The target is arsenate reductase from Bacillales. The site is made mostly of loops, with adjoining helical surface and a little strand, and it carries several positively charged side chains.

Target sequence: MIFYTHPSCTSCRKTKEWLNRHGIPYEERHIFRDPPSPDELKEMFRLTTEGTDELLSKRSQVFKSLDIDIENLRFTELLDLLHREPRLLRRPIITYGDHLIVGYDREALEVLLALA

The starting design is a helical minibinder of 82 residues: RTLKEILQILKRKLRAAKNSAEAKAAFIARYKEMRDEGFDQEDVDDLLLFGSDTLMELAAQGRYKEADVDDIMEEIVDEVLQ

Predicted structure:
């Protein structure tokens, strides 16, 4: 299980506290200092169920300030962009096998616990 | 007051802060203003990210150690989650 997190994120703190309380082991990755690679991002997008917006922080001031037309980027350009500017990603992100959890999602976290 | 204006005030206050306590106080004051004005959790997370980035810029300039920025942000997140 890989936990992409940031110390200044409330959803990240809630998710980490949930994982620790339930004794779930994880590899912690600092999402900005050690961002997901383009290949890791590609796998994350494969696991999305509602499309690329599932991983994107579109309401953030960082996203708005870049004024990016995501719909006109080729997929490889999107992967490279998100690797270079991980602030465009939603936080936290958990990957575990075929499971993807984005944001603090207790319902999805409880599904992971049931698989243990 | 808009989120953009609040973020600019935070940046100015953090650049003027003489120590971690003043930086934390500036953050908490902005959070309390946003809470009182009805900003949502995404807006609060933007405040935290913007302020964290500002403190990391100051750390790169030698104002703080990176570990000190992490400690400051952990305390602020604790206050926000109370």
């Amino acid at each position: 299980m890989i936990f992409y997190t940031h110390p200044s994120c409330t959803s990240c703190r809630k998710t980490k506290e949930w994982l620790n309380r339930h004794g779930i082991p994880y590899e912690e990755r600092h999402i900005f200092r050690d961002p997901p690679s383009p290949d890791e991002l590609k796998e994350m997008f494969r696991l999305t169920t509602e499309g690329t917006d599932e991983l994107l922080s579109k309401r953030s001031q960082v996203f708005k300030s870049l004024d990016i037309d995501i719909e006109n980027l080729r997929f490889t350009e999107l992967l490279d962009l998100l690797h270079r500017e991980p602030r465009l990603l939603r936080r936290p992100i958990i990957t575990y096998g075929d499971h993807l959890i984005v944001g603090y999602d207790r319902e999805a976290l409880e599904v992971l616990l049931a698989l243990a | 007051r808009t989120l953009k204006e609040i973020l600019q005030i935070l940046k100015r206050k953090l650049r003027a802060a003489k120590n971690s306590a003043e930086a934390k106080a500036a953050f908490i004051a902005r959070y309390k203003e946003m809470r009182d004005e009805g900003f949502d959790q995404e807006d609060v997370d933007d405040l935290l990210l913007f302020g964290s980035d500002t403190l990391m810029e100051l750390a790169a300039q030698g104002r703080y150690k990176e570990a000190d920025v992490d400690d400051i942000m952990e305390e602020i997140v604790d206050e926000v989650l109370q």

All structures and binding outcomes here are computed, not measured.

For the E74Q variant, predicted affinity stays level with the starting design, which remains the current lead. Position 74 on binder helix 4 only grazes target R13 as either glutamate or glutamine, so its charge seems to contribute little.

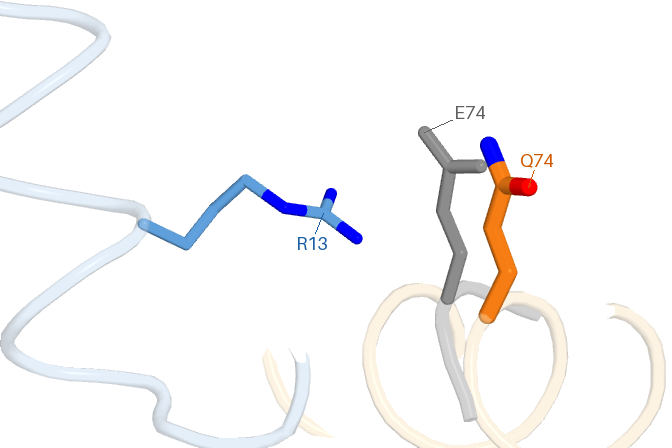
E74Q beside target R13, with the old side chain in gray, the new one in orange and the target in blue. Dashes in these pictures mark polar contacts in a single prediction; the text goes by what most predictions agree on, which may be fewer bonds.

Consider D53F. Predicted affinity is raised relative to the current lead, and the edit is kept. The aspartate on binder helix 3 forms a salt bridge with target R87, whereas phenylalanine lies against both F32 and R87 of the target. Binder L49 also gains contact with that arginine. An exposed salt bridge competes with water, so a ring covering an aromatic neighbor and an arginine is plausibly worth more.

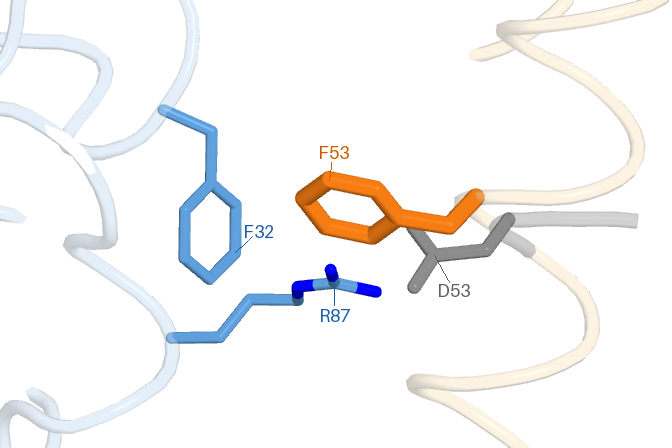
D53F with target F32 and R87.

The short version for S52T: no change in predicted binding. The serine on binder helix 3 only brushes target S8 in this model, while threonine hydrogen bonds to it and rests against it. The closer contact brings no evident benefit, and the lead keeps serine.

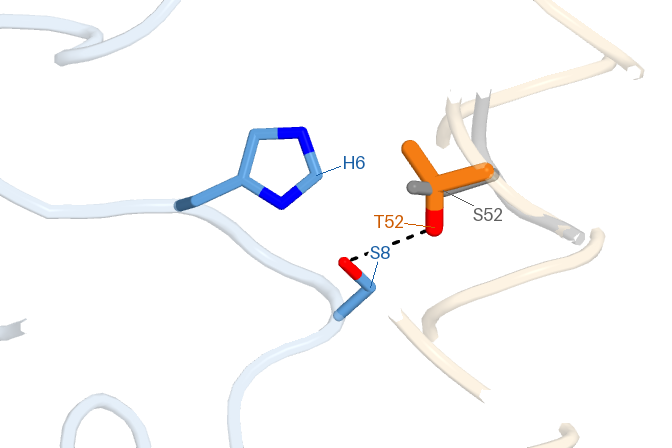
S52T with target H6 and S8.

For the F53M/Q61E variant, modelled affinity holds level, and neither edit is carried forward. Methionine keeps the contact with target R87 and trades target F32 for V62. The binder's own position 61, also on helix 3, has no lasting target contact before or after. A flexible nonpolar side chain can apparently stand in for the ring in this background.

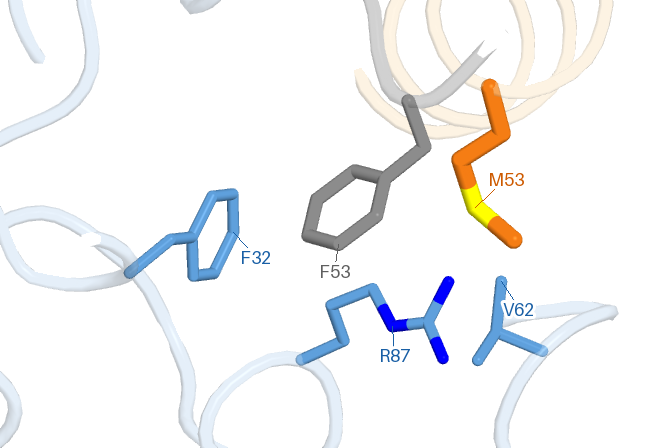
F53M with target F32, V62 and R87.

Consider F53E. Expected affinity is lowered, so phenylalanine stays. Glutamate lies along target R87 and forms a salt bridge with it, but gives up target F32. This suggests that pairing charges here does not repay the loss of nonpolar contact.

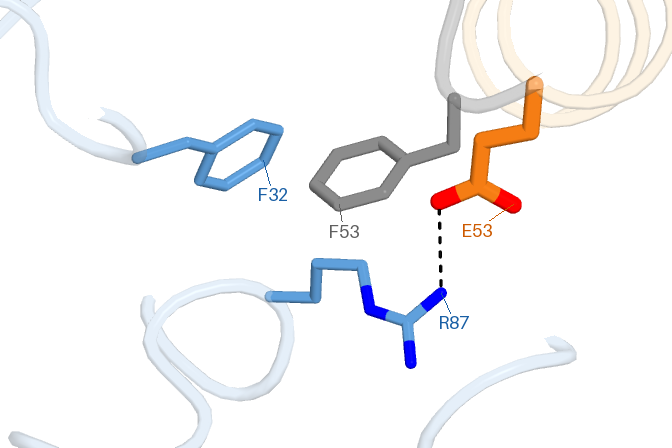
F53E with target F32 and R87.

The short version for M73S: better binding is predicted, and it joins the lead. Methionine on binder helix 4 contacts target S8, while the smaller serine fits against both P7 and S8. Elsewhere, binder E66 settles against target R33, although binder D40 loses its salt bridge to target R59, and binder Q41 and D45 lose hydrogen bonds to target T10. One reading is that removing bulk lets the helix sit more comfortably on the target loop.

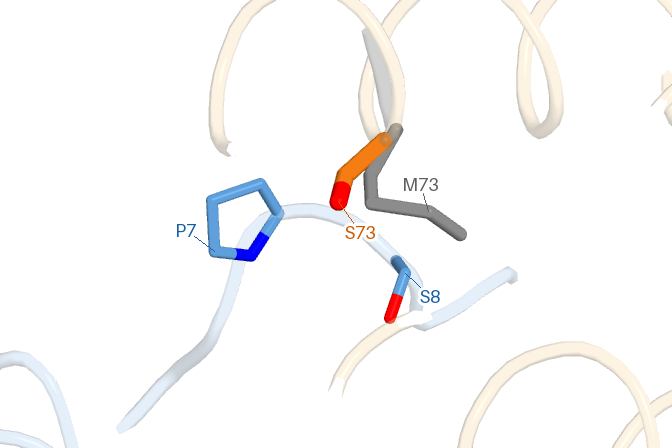
M73S with target P7 and S8.

With L48Q/S52T, predicted affinity falls relative to the current lead, and both edits are dropped. On binder helix 3, leucine's packing against target S8 gives way to a glutamine hydrogen bond with that residue's backbone. Threonine keeps serine's hydrogen bond to target S8 and adds packing. Binder V77 and V80 lose contact with target T10, as does binder L81 with target R13. Since S52T alone is neutral in an earlier lead, the polar replacement at 48 is the likelier cause.

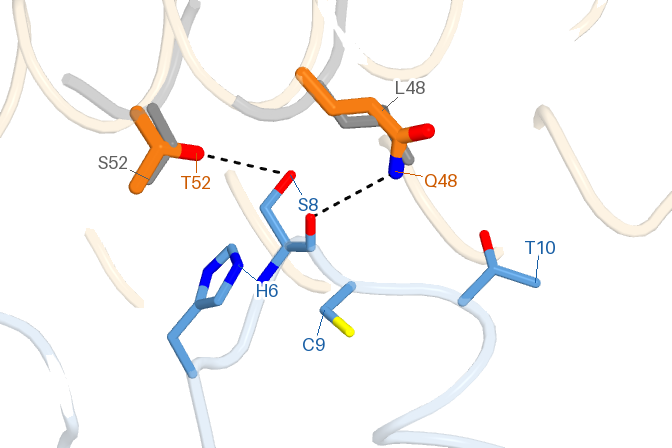
L48Q/S52T with target H6, S8, C9 and T10.

Now take F53D. Computed affinity is lowered, and the lead is unchanged. Restoring aspartate restores the salt bridge to target R87, but the contact with target F32 goes, and binder L49 no longer reaches the arginine. New contacts from binder E66 to target R33 and binder E74 to target P7 evidently do not compensate. Both acids trail phenylalanine, which points to their chemistry more than their length.

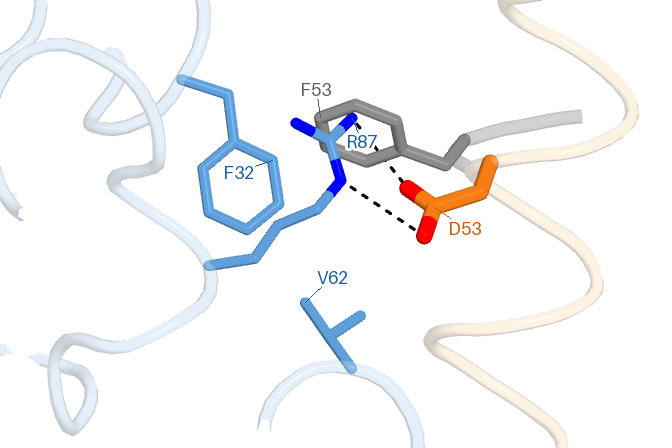
F53D with target F32, V62 and R87.

In short, L3S/E42W is expected to leave binding unchanged, and it is not adopted. On binder helix 1, serine barely reaches target Q61, where leucine sits against it. On helix 3, tryptophan keeps glutamate's packing against target R59 but cannot form the salt bridge. Either the lost interactions matter little or the two edits offset each other.

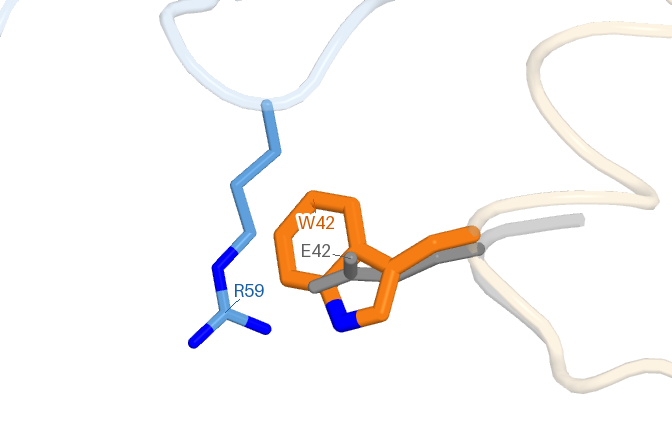
E42W with target R59.

For the S73Y variant, predicted affinity falls, so serine stays. Tyrosine retains target P7 and S8 and reaches H6 as well, but three other contacts disappear: binder L48, E66 and D70 stop packing against target S8, R33 and P7, respectively. With methionine and tyrosine both behind serine, a large side chain here probably props the surfaces apart.

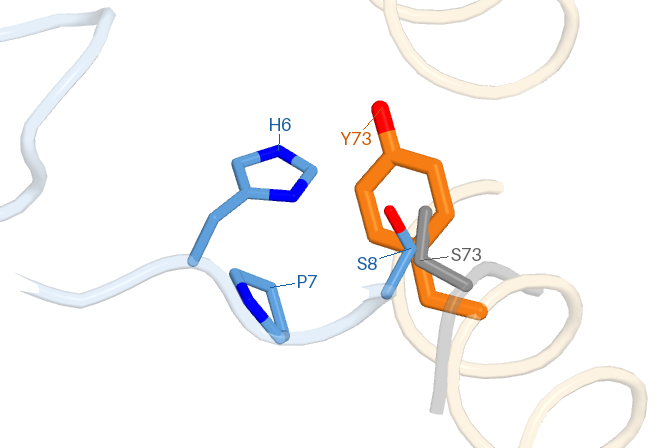
S73Y with target H6, P7 and S8.

Consider S52H/D70Y. Modelled affinity is raised, making this the current lead. At binder position 52, serine's hydrogen bond to target S8 is replaced by a histidine that hydrogen bonds to target H6 and lies against both residues. At 70 on helix 4, tyrosine keeps the contact with target P7 and exchanges aspartate's salt bridge to target R33 for packing.

The surroundings shift too. Binder L7 meets target Q61 as binder D46 stops packing there, and binder D40 and Q41 regain their bonds to target R59 and T10. Binder E66 and S73 lose their packing against target R33 and P7. Both new rings plausibly cover the target loop better than the short side chains do, but their contributions cannot be separated here.

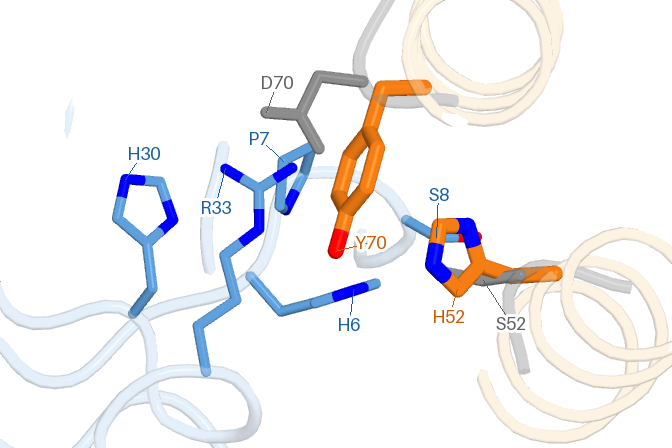
S52H/D70Y with target H6, P7, S8, H30 and R33.

The short version for L81D: much worse predicted binding, so leucine stays. At the end of binder helix 4, leucine nestles among target T10, R13 and K14. Aspartate keeps only K14 and comes close to the like charge of target E17, while binder V80 loses target T10. The basic residues might seem to invite an acid, but this patch appears to offer their hydrocarbon stems for packing, with repulsion adding to the cost.

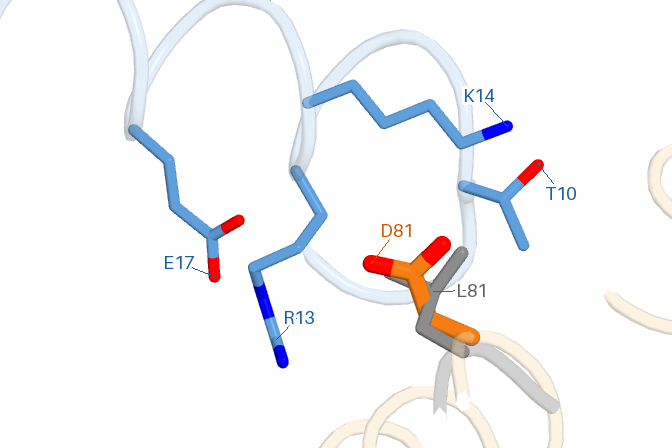
L81D with target T10, R13, K14 and E17.

For the L7I variant, expected affinity stays level, and the lead keeps leucine. Either isomer on binder helix 1 rests against target Q61, so the branching seems unimportant. Added packing from binder Q41 to target T10, and from binder F50 to target Q61 and V62, makes no clear difference.

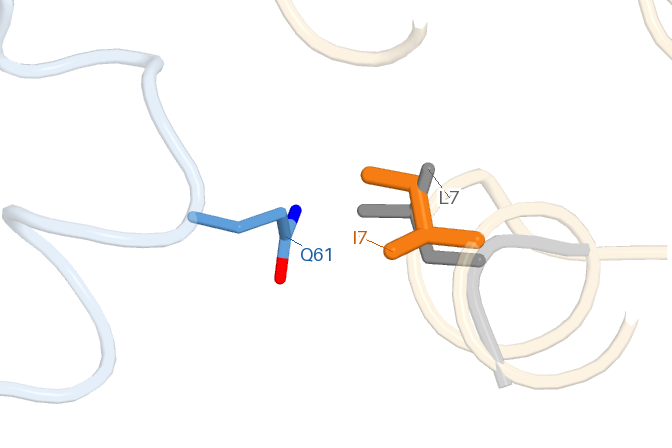
L7I with target Q61.

Take D43G/L48M. Predicted affinity is sharply lowered, and neither edit is kept. Glycine removes the salt bridge from binder D43 to target R59 and may also destabilize helix 3. Binder L48 sits against target S8 and hydrogen bonds to it through the backbone, whereas methionine only skims target S8 and T10. Binder D45 also loses its packing against target C9 and T10. Either edit could be responsible, or both.

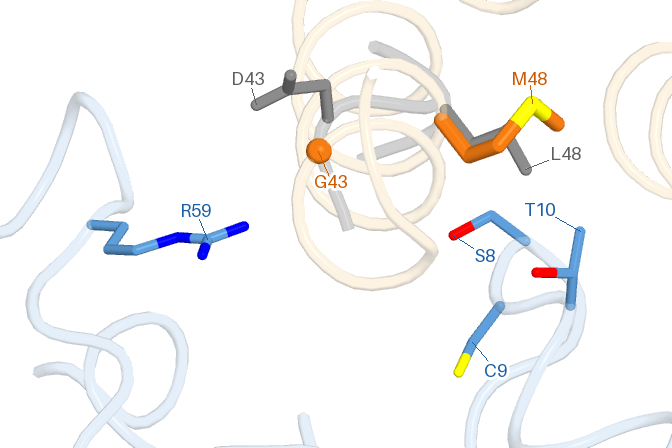
D43G/L48M with target S8, C9, T10 and R59.

In brief, F50N/E79Y is predicted to improve binding, and both edits enter the lead. Neither binder position 50 on helix 3 nor 79 on helix 4 holds a steady target contact before or after, so the contacts do not explain the gain. An effect on the binder's own fold is possible, but neither edit can be credited alone.

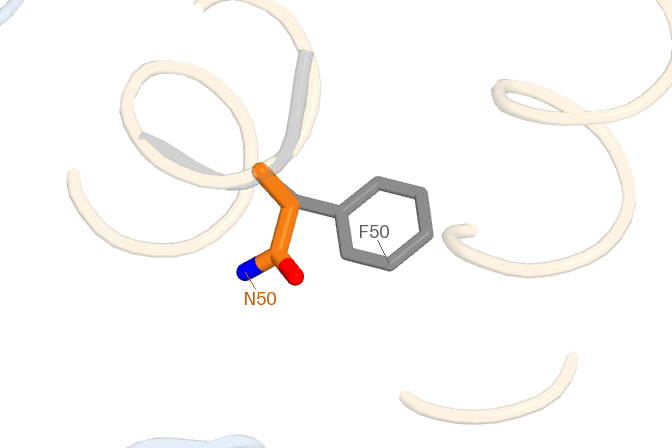
F50N, with no target residue near enough to be drawn.

For the F53Y/E74I variant, computed affinity falls, and the current lead stands. Tyrosine contacts target F32 and R87 just as phenylalanine does. Binder E74 leans on target P7 in this lead, while isoleucine only grazes target P7 and R13. Binder Y70 gains a hydrogen bond to target R33. The cost could come from accommodating the extra hydroxyl at 53 or from the looser fit at 74.

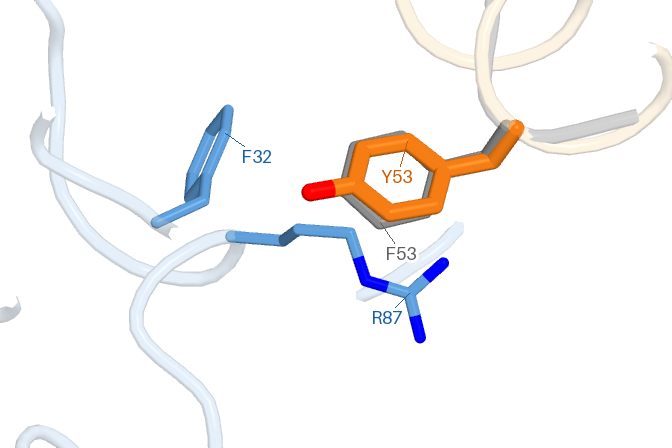
F53Y with target F32 and R87.

Consider F53M/Y70D. Predicted affinity is greatly lowered, and the pair is discarded. Methionine preserves the contacts with target F32 and R87. Binder Y70, which in this lead lies against target P7 and hydrogen bonds to target H30, becomes an aspartate with only a salt bridge to target R33. Binder Q41 gains a hydrogen bond to target K14. Because methionine at 53 is tolerated in an earlier variant, losing the tyrosine is the stronger suspect, though that edit is not tested alone.

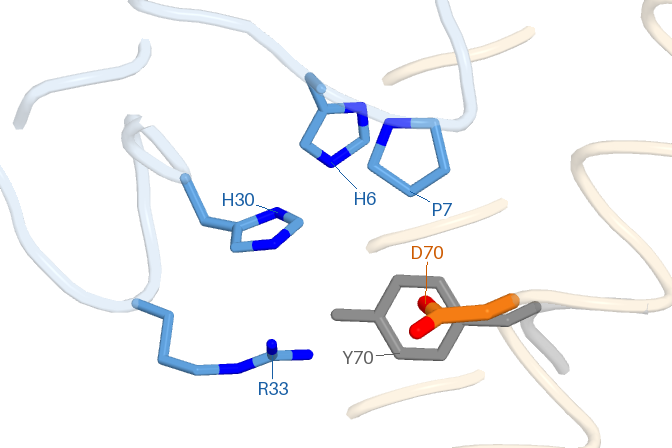
Y70D with target H6, P7, H30 and R33.

The best design overall carries F50N/S52H/D53F/D70Y/M73S/E79Y. It is predicted to bind far better than the start, with a confidently modelled interface.

Final sequence: RTLKEILQILKRKLRAAKNSAEAKAAFIARYKEMRDEGFDQEDVDDLLLNGHFTLMELAAQGRYKEADVYDISEEIVDYVLQ

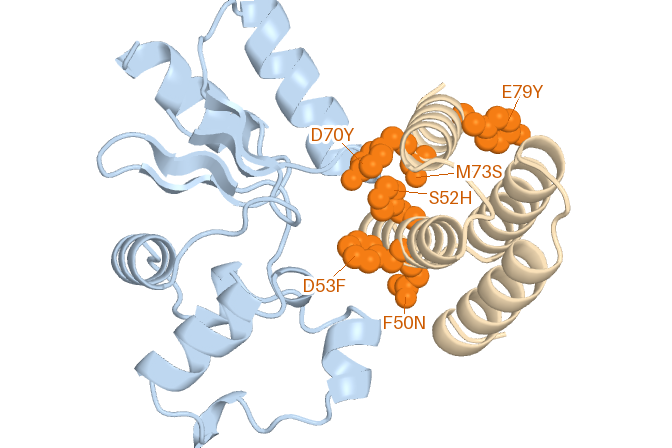
The final complex, with the target in pale blue, the binder in pale orange and side chains that differ from the start as orange spheres.

The predictions favor a binder whose helices 3 and 4 fit closely around the target stretch from H6 to T10. On the binder, that means leucine at 48 against target S8, a small residue such as serine at 73, and the pairing of histidine at 52 with tyrosine at 70 to engage target H6, P7 and H30. They also favor a nonpolar residue at 53, with phenylalanine best supported, against target F32 and R87, and leucine at 81 against target T10, R13 and K14. The best model keeps binder acids at 40, 42 and 43 around target R59, though 42 appears replaceable, and binder D45 hydrogen bonded to target T10 and S11. Binder N50 and Y79 are favored as a pair for reasons the contacts do not show.

The predictions argue against acids at binder positions 53 and 81, bulk at 73 and, less certainly, replacing binder L48, D43 or Y70. Despite the site's positive charge, several of its basic side chains seem better met with nonpolar packing than with an opposite charge.